# Fitting a helical minibinder to a MoaD/ThiS family protein

The surface this binder covered, on a MoaD/ThiS family protein, was a patch of hydrophobic strand residues bordered by an acidic loop, a short helix and the start of the C-terminal tail.

Target sequence: MRIRLLGSLKVYSGKEELVIKIDGKVKLRDLLVSLVKLEPSLSRAIEADGRVKPGYLVFINDADYMVYQGLDTEVSDEDIITLMPISHGGSPRHM

Starting binder, 65 residues: DLEEIRRLIRILSRQIEQVEKVLRRGKKGDPDSEKARRLLRILESKRKRLIQYKDYLEEEEAEAA

Computed backbone of the complex, before any changes:
């Protein structure tokens, strides 16, 4: 499974994508929890319980995850997940 | 990144159109129509924010030039 990291998530992680193996079907919630454990910088976008923080977008292939069953959507190894900010989320300020 | 963000904006636009079609065919006041309206608001909000983010990045590239 490929997880694409765009925008600031690419910058903070230093990676354009993560590649993981999943067997059968997994709930998106459980996948996102596992991704934060593998790549801690993703805690900027994902809560410890797998909820997506405001200001971030999660796509499953070509659709927002809320089009399906949200965090209860089942994903498999051939799916492509895209994570990105949809705002500059506490990005550069005068400091 | 901008090309991908533009692609995602187009995808969101298509999803919004599909949800709007469902709402036009749905019965007024049923639970499925209410869920579809909530989804529509969510998708529209995400598309608006993604366009704002695209504009921000375009401004950054212009300033770096």
């Amino acid at each position: 499974m490929r997880i694409r990291l765009l925008g600031s998530l690419k910058v903070y992680s230093g990676k354009e994508e993560l590649v993981i193996k999943i067997d059968g079907k997994v709930k998106l919630r459980d996948l996102l929890v596992s991704l934060v454990k593998l790549e801690p910088s993703l805690s900027r976008a994902i809560e410890a319980d797998g909820r997506v923080k405001p200001g971030y977008l999660v796509f499953i292939n070509d659709a927002d995850y809320m089009v399906y069953q949200g965090l209860d959507t089942e994903v498999s190894d051939e799916d492509i997940i895209t994570l990105m900010p949809i705002s500059h989320g506490g990005s550069p300020r005068h400091m | 990144d901008l090309e991908e963000i533009r692609r995602l904006i187009r995808i969101l636009s298509r999803q919004i159109e599909q949800v709007e079609k469902v709402l036009r065919r749905g019965k007024k006041g049923d639970p499925d129509s209410e869920k579809a309206r909530r989804l529509l608001r969510i998708l529209e909000s995400k598309r608006k924010r993604l366009i704002q983010y695209k504009d921000y990045l375009e401004e950054e590239e212009a300033e770096a030039a």

The binder's first helix lay across the target's Phe59 and Met84, while its second ran from the target's Met66 and Val67, past Asp64 and Ile86, to His88. Each round edited the parent sequence, meaning the best design so far. All structures and outcomes here were computed, not measured in a lab.

## The acidic loop and the tail

In round 1, K46T/R49D impaired predicted binding. The binder's Lys46 had formed a salt bridge with the target's Asp64, and both Lys46 and Arg49 had leaned on the target's Ile86. The variant had no reliable docked structure. Losing long, positive side chains near an acidic loop was a plausible cause, though neither edit was tested alone.

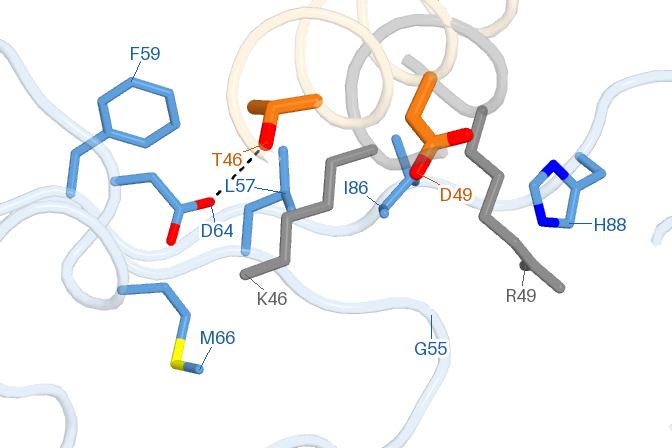
K46T/R49D near the target's Asp64 and Ile86, with old side chains in gray, new ones in orange and target residues in blue. Dashes in these pictures mark polar contacts in a single prediction; the text follows the consensus of the predictions, so the two can differ.

With D1E/Y53I in round 2, the design became neither a tighter nor a weaker binder in the prediction. Binder residue 1 traded a salt bridge with the target's Lys10 for a hydrogen bond to the Gly7 backbone. Ile53 kept tyrosine's contact with the target's Met84 and reached Ile86 in place of Pro85 and Ser87. The exchanges may have balanced out, and the parent stayed.

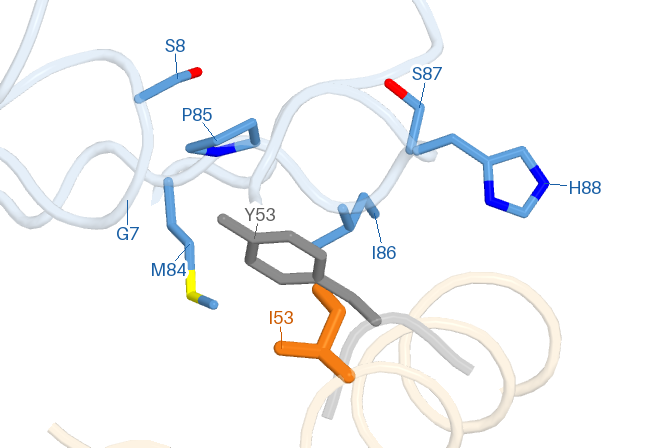
Y53I beside the target's Met84, Pro85, Ile86 and Ser87.

## Along the strands and their borders

Round 3's E4V/I5Y did not appreciably alter predicted affinity and was not kept. The binder's Val4 gave up glutamate's salt bridge with the target's Arg4 and only grazed Leu6. Tyr5 still rested on the target's Met84 and added a hydrogen bond to the Pro85 backbone, perhaps offsetting that loss.

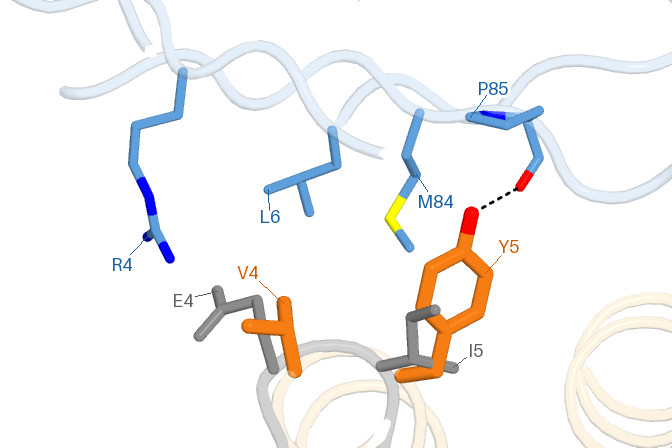
E4V/I5Y with the target's Arg4, Leu6, Met84 and Pro85.

The L12V variant of round 4 was predicted to engage the target less strongly than the parent sequence did. The binder's Leu12 had sat against the target's Phe59, and with valine no convincing complex emerged. Valine is shorter and less comfortable in a helix, so either reach or helix stability could have suffered.

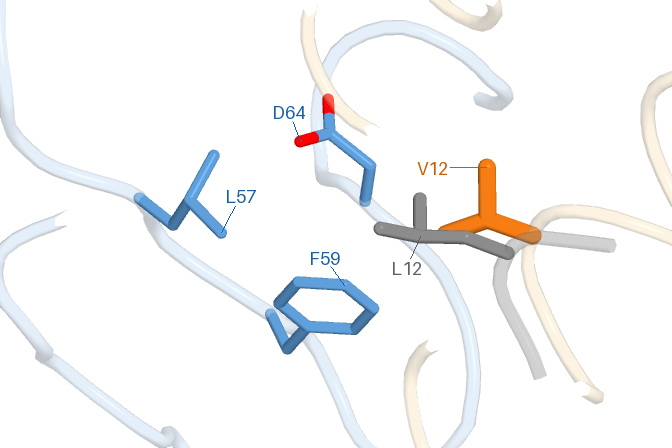
L12V near the target's Leu57, Phe59 and Asp64.

When round 5 introduced Y56F, predicted binding held steady. Phenylalanine met the target's His88 just as tyrosine had, suggesting that the hydroxyl added little. The parent kept Tyr56.

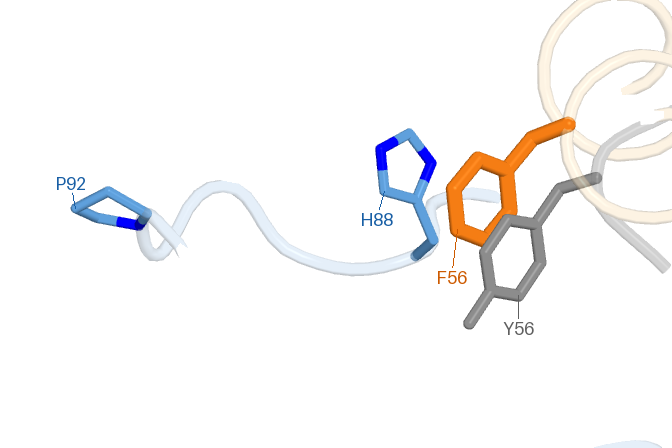
Y56F with the target's His88 and Pro92.

Round 6's E4T/L43V showed poorer predicted binding. The binder's Glu4 had paired with the target's Arg4, and Leu43 had nestled against the target's Asp64 and Val67. The variant's placement was uncertain. Since Glu4 had been replaced without net cost in round 3, suspicion fell on the shortened residue 43, although Tyr5 may have compensated in that earlier round.

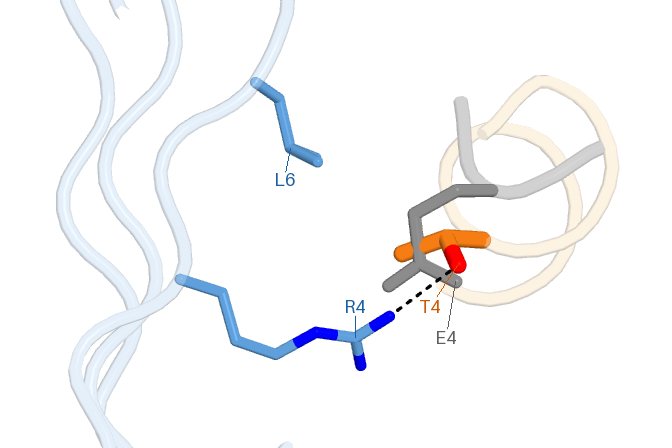
E4T beside the target's Arg4 and Leu6.

Predicted binding under L39I/Y53A, in round 7, was impaired. The binder's Leu39 had covered the target's Met66 and Val67, while Tyr53 had spanned Met84, Pro85 and Ser87. No dependable pose remained. Alanine offers very little packing surface, but the different branching of isoleucine at 39 could also have mattered.

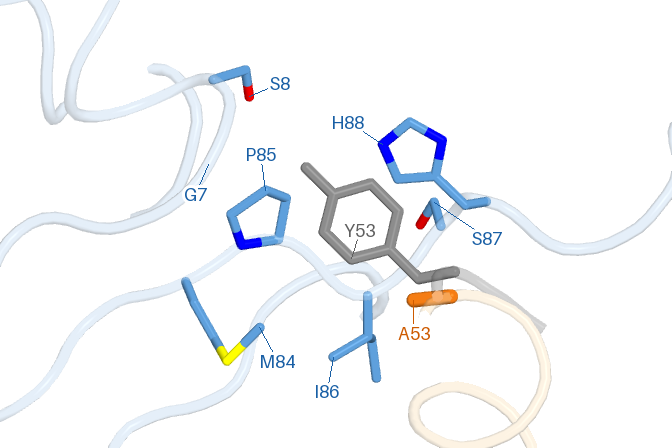
Y53A with the target's Met84, Pro85 and Ser87.

Once L12V/Q15Y was introduced in round 8, the design became a weaker binder in the prediction. The binder's Leu12 and Gln15 had touched the target's Phe59 and Ala63, respectively, and the variant could not be placed with confidence. L12V had already been costly alone, so this showed only that tyrosine did not rescue it.

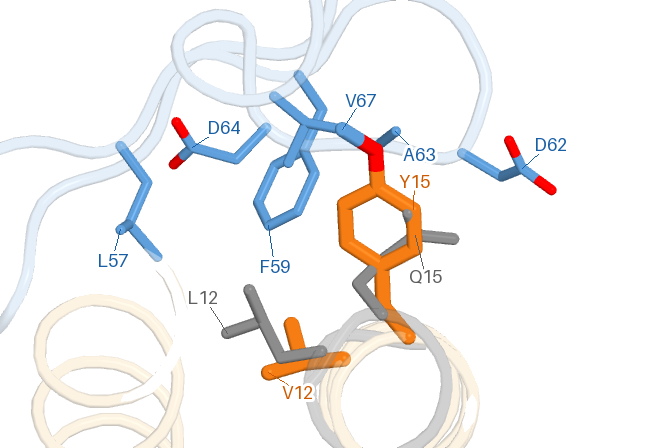
L12V/Q15Y near the target's Phe59, Asp62 and Ala63.

In round 9, L8F/I11V greatly increased predicted affinity and became the parent sequence. The binder's Phe8 retained leucine's contacts with the target's Phe59 and Met84 and extended to Thr82. Val11 touched the target's Phe59 and Asp62, as isoleucine had. A broad aromatic ring probably covered this hydrophobic patch more fully, and the smaller neighbor may have made room, but the edits were never separated. Elsewhere, the binder's Tyr53 gained the target's His88, while Lys46 slipped off Ile86.

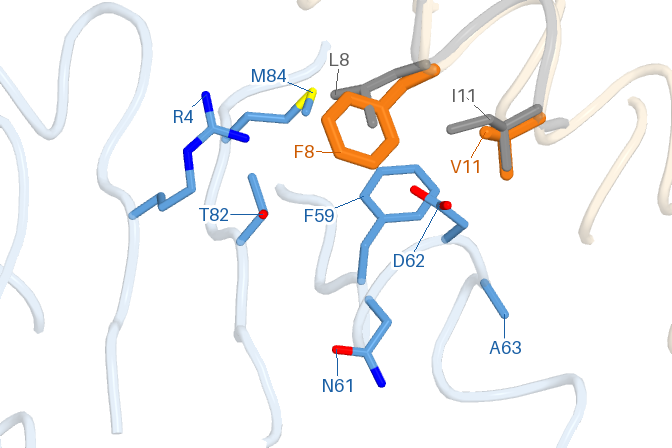
L8F/I11V over the target's Phe59, Asp62, Thr82 and Met84.

Round 10's E4D variant was predicted to hold the target less strongly than its new parent. The binder's Asp4 preserved the salt bridge with the target's Arg4 and also touched Leu6, while the target's Met84 gained the binder's Ile5 and lost Leu50. These contacts did not explain the decline. Aspartate's poorer helix propensity was one possibility.

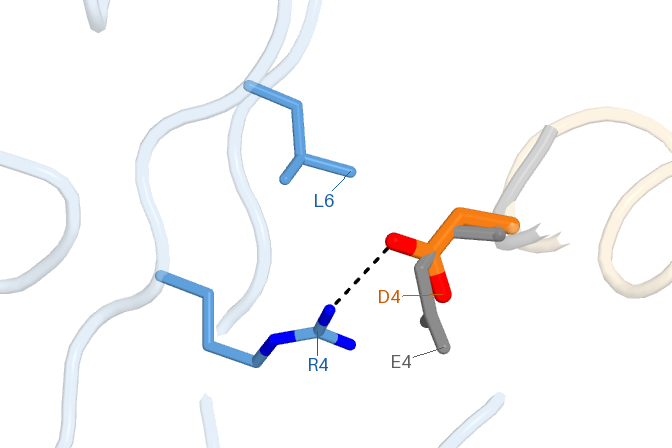
E4D with the target's Arg4 and Leu6.

## Beside the tail

With Y53F in round 11, predicted binding stayed about level, and the parent was retained. Either ring lay along the target's Pro85, Ile86, Ser87 and His88, so the hydroxyl seemed dispensable here too. The binder's Asp1 picked up a salt bridge with the target's Lys10 and a hydrogen bond to the Gly7 backbone, without evident benefit.

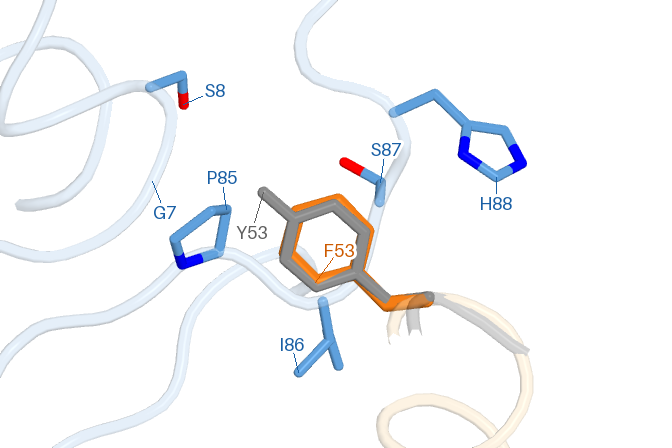
Y53F along the target's Pro85, Ile86, Ser87 and His88.

The Y53L/Y56T variant showed poorer predicted binding in round 12. The binder's Leu53 only brushed the target's Pro85 and Ser87, Thr56 lost its hold on His88, and Leu50 left Met84. Removing both rings apparently left the tail thinly covered. Isoleucine had been tolerated at 53 in an earlier parent that kept Tyr56, so a ring at 53 was not clearly essential.

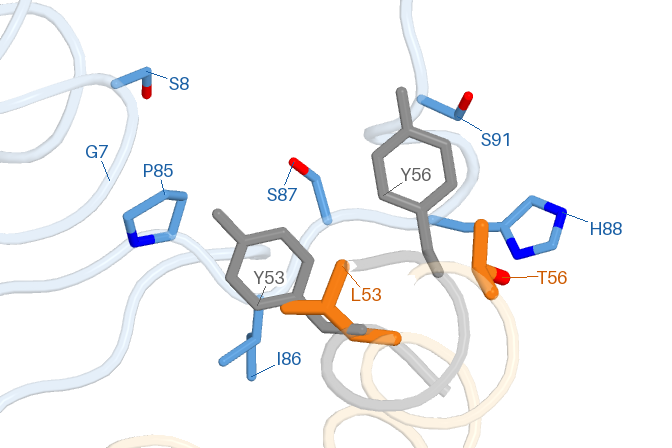
Y53L/Y56T near the target's Pro85, Ser87 and His88.

## Where the acidic loop meets the short helix

Predicted binding under round 13's Q15L was severely impaired. In the parent, the binder's Gln15 hydrogen-bonded to the backbone of the target's Asp62 and touched Ala63 and Val67. Leucine yielded no trustworthy pose. Though similar in size, it cannot make that bond, and it may have left a polar backbone group covered without a partner.

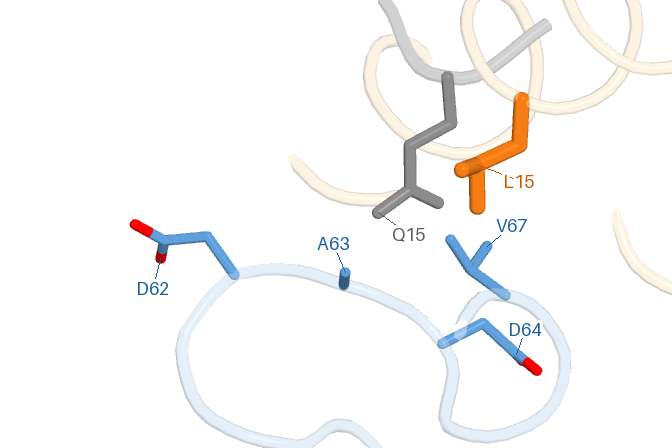
Q15L by the target's Asp62, Ala63 and Val67.

Once L43Y was introduced in round 14, the design was predicted to be a far weaker binder. The binder's Leu43 had fitted against the target's Asp64 and Val67, whereas tyrosine gave no credible docking. The ring was probably too bulky. Together with the less clear-cut valine result, this suggested a space suited to leucine.

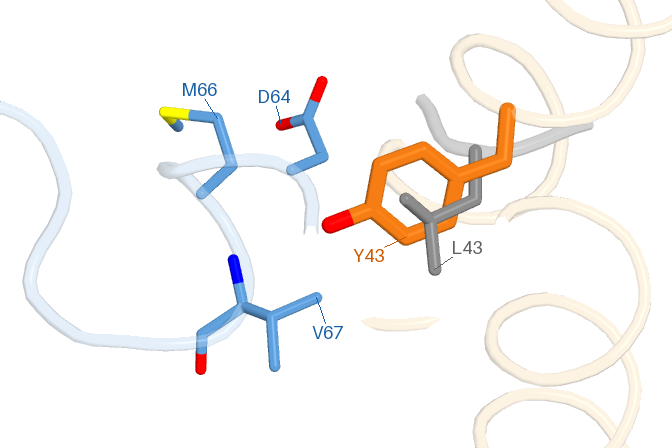
L43Y with the target's Asp64, Met66 and Val67.

Round 15's Q15N increased predicted affinity and was carried forward. The binder's Asn15 stayed against the target's Ala63 and Val67, but its backbone hydrogen bond went to Asp64 instead of Asp62. The gain came even as the binder's Leu50 lost the target's Met84. Both amides could bond to this loop, unlike leucine, and the shorter one seemed to fit better.

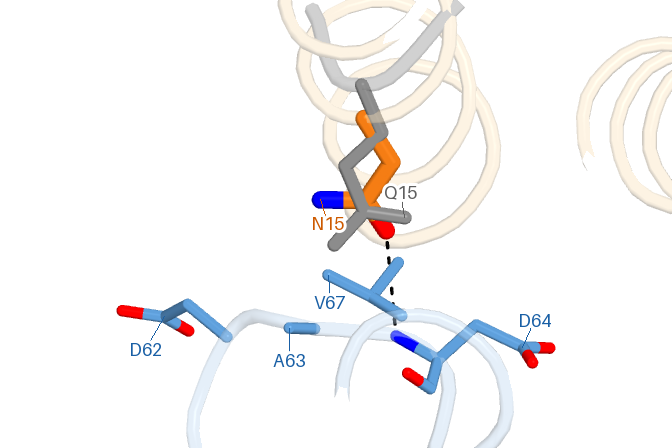
Q15N beside the target's Asp62, Ala63, Asp64 and Val67.

## The tail backbone and the binder's ends

In round 16, D30S/Y53H was predicted to engage the target more strongly than the parent sequence did, and it took over that role. The binder's His53 gave up the target's Pro85, kept Ile86, Ser87 and His88, and added a hydrogen bond to the Ile86 backbone. Binder loop residue 30 made no lasting target contact before or after. Histidine, both flat and polar, was the likelier contributor, though an indirect effect of Ser30 could not be excluded.

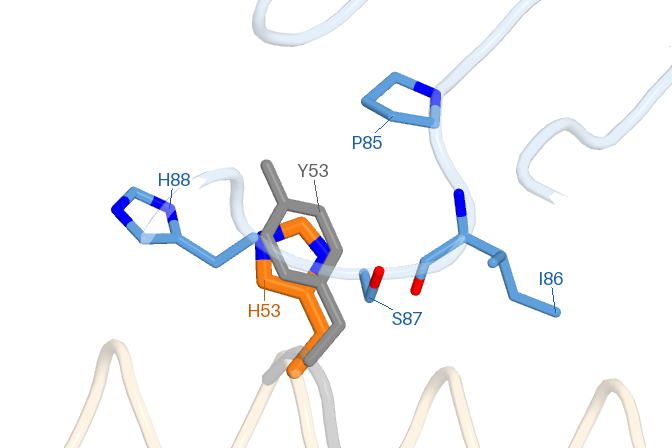
Y53H with the target's Pro85, Ile86, Ser87 and His88.

When D1M/L57V was introduced in round 17, predicted binding declined. The binder's Met1 found the target's Gly7, where aspartate had held no stable contact, while Val57 lost leucine's faint touch on His88. Binder residues Leu43 and Leu50 gained packing, but Glu4 left the target's Leu6, Lys46 left Ile86, and His53 lost its backbone hydrogen bond. A small shift across the interface may have outweighed the gains.

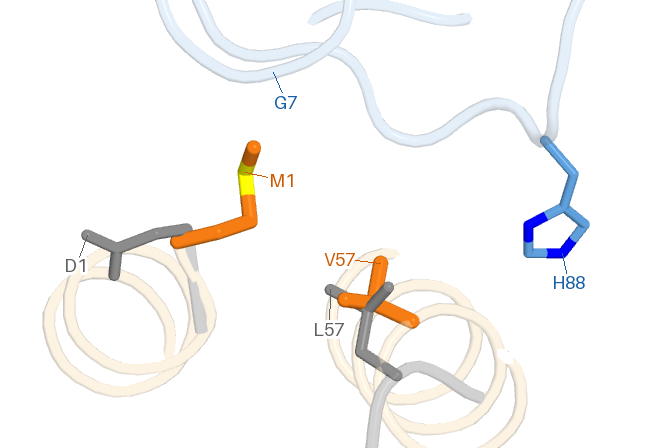
D1M/L57V with the target's Gly7 and His88.

## The whole interface

The best design came from round 16 and carried L8F/I11V/Q15N/D30S/Y53H. It had a confidently modelled interface and was predicted to bind far better than the starting binder.

Final binder: DLEEIRRFIRVLSRNIEQVEKVLRRGKKGSPDSEKARRLLRILESKRKRLIQHKDYLEEEEAEAA

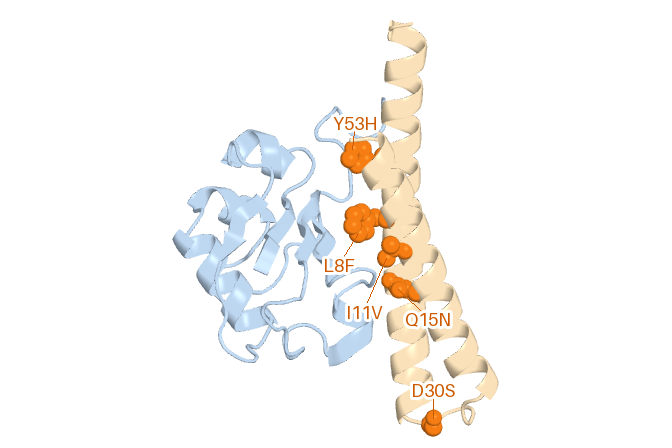
The final complex, with the target in pale blue, the binder in pale orange and side chains that differ from the start as orange spheres.

## What this target wants

The predictions favor hydrophobic coverage of the target's strands. Binder Phe8 spread over Leu6, Phe59, Thr82 and Met84, supported at Phe59 by the binder's Val11 and Leu12. On the binder's second helix, Leu39 and Ile42 covered the target's Met66, Leu43 met Asp64, and Leu50 rested on Leu57 and Ile86.

Around that patch, the predictions favor polar side chains that reach the target's backbone: a short amide at binder position 15 for Asp64, and probably histidine at 53 for Ile86. A ring at binder position 56, with or without a hydroxyl, suited the target's His88. The best design also kept salt bridges from binder Glu4, Arg7 and Lys46 to target Arg4, Asp62 and Asp64, respectively, while binder Arg49 hydrogen-bonded to the target's Pro54 backbone.

The clearest binder edits to avoid, by these predictions, are leucine at 15, tyrosine at 43, valine at 12 and aspartate at 4. Paired edits also argue against replacing both Lys46 and Arg49 with short, nonbasic residues, or removing the rings at 53 and 56 together.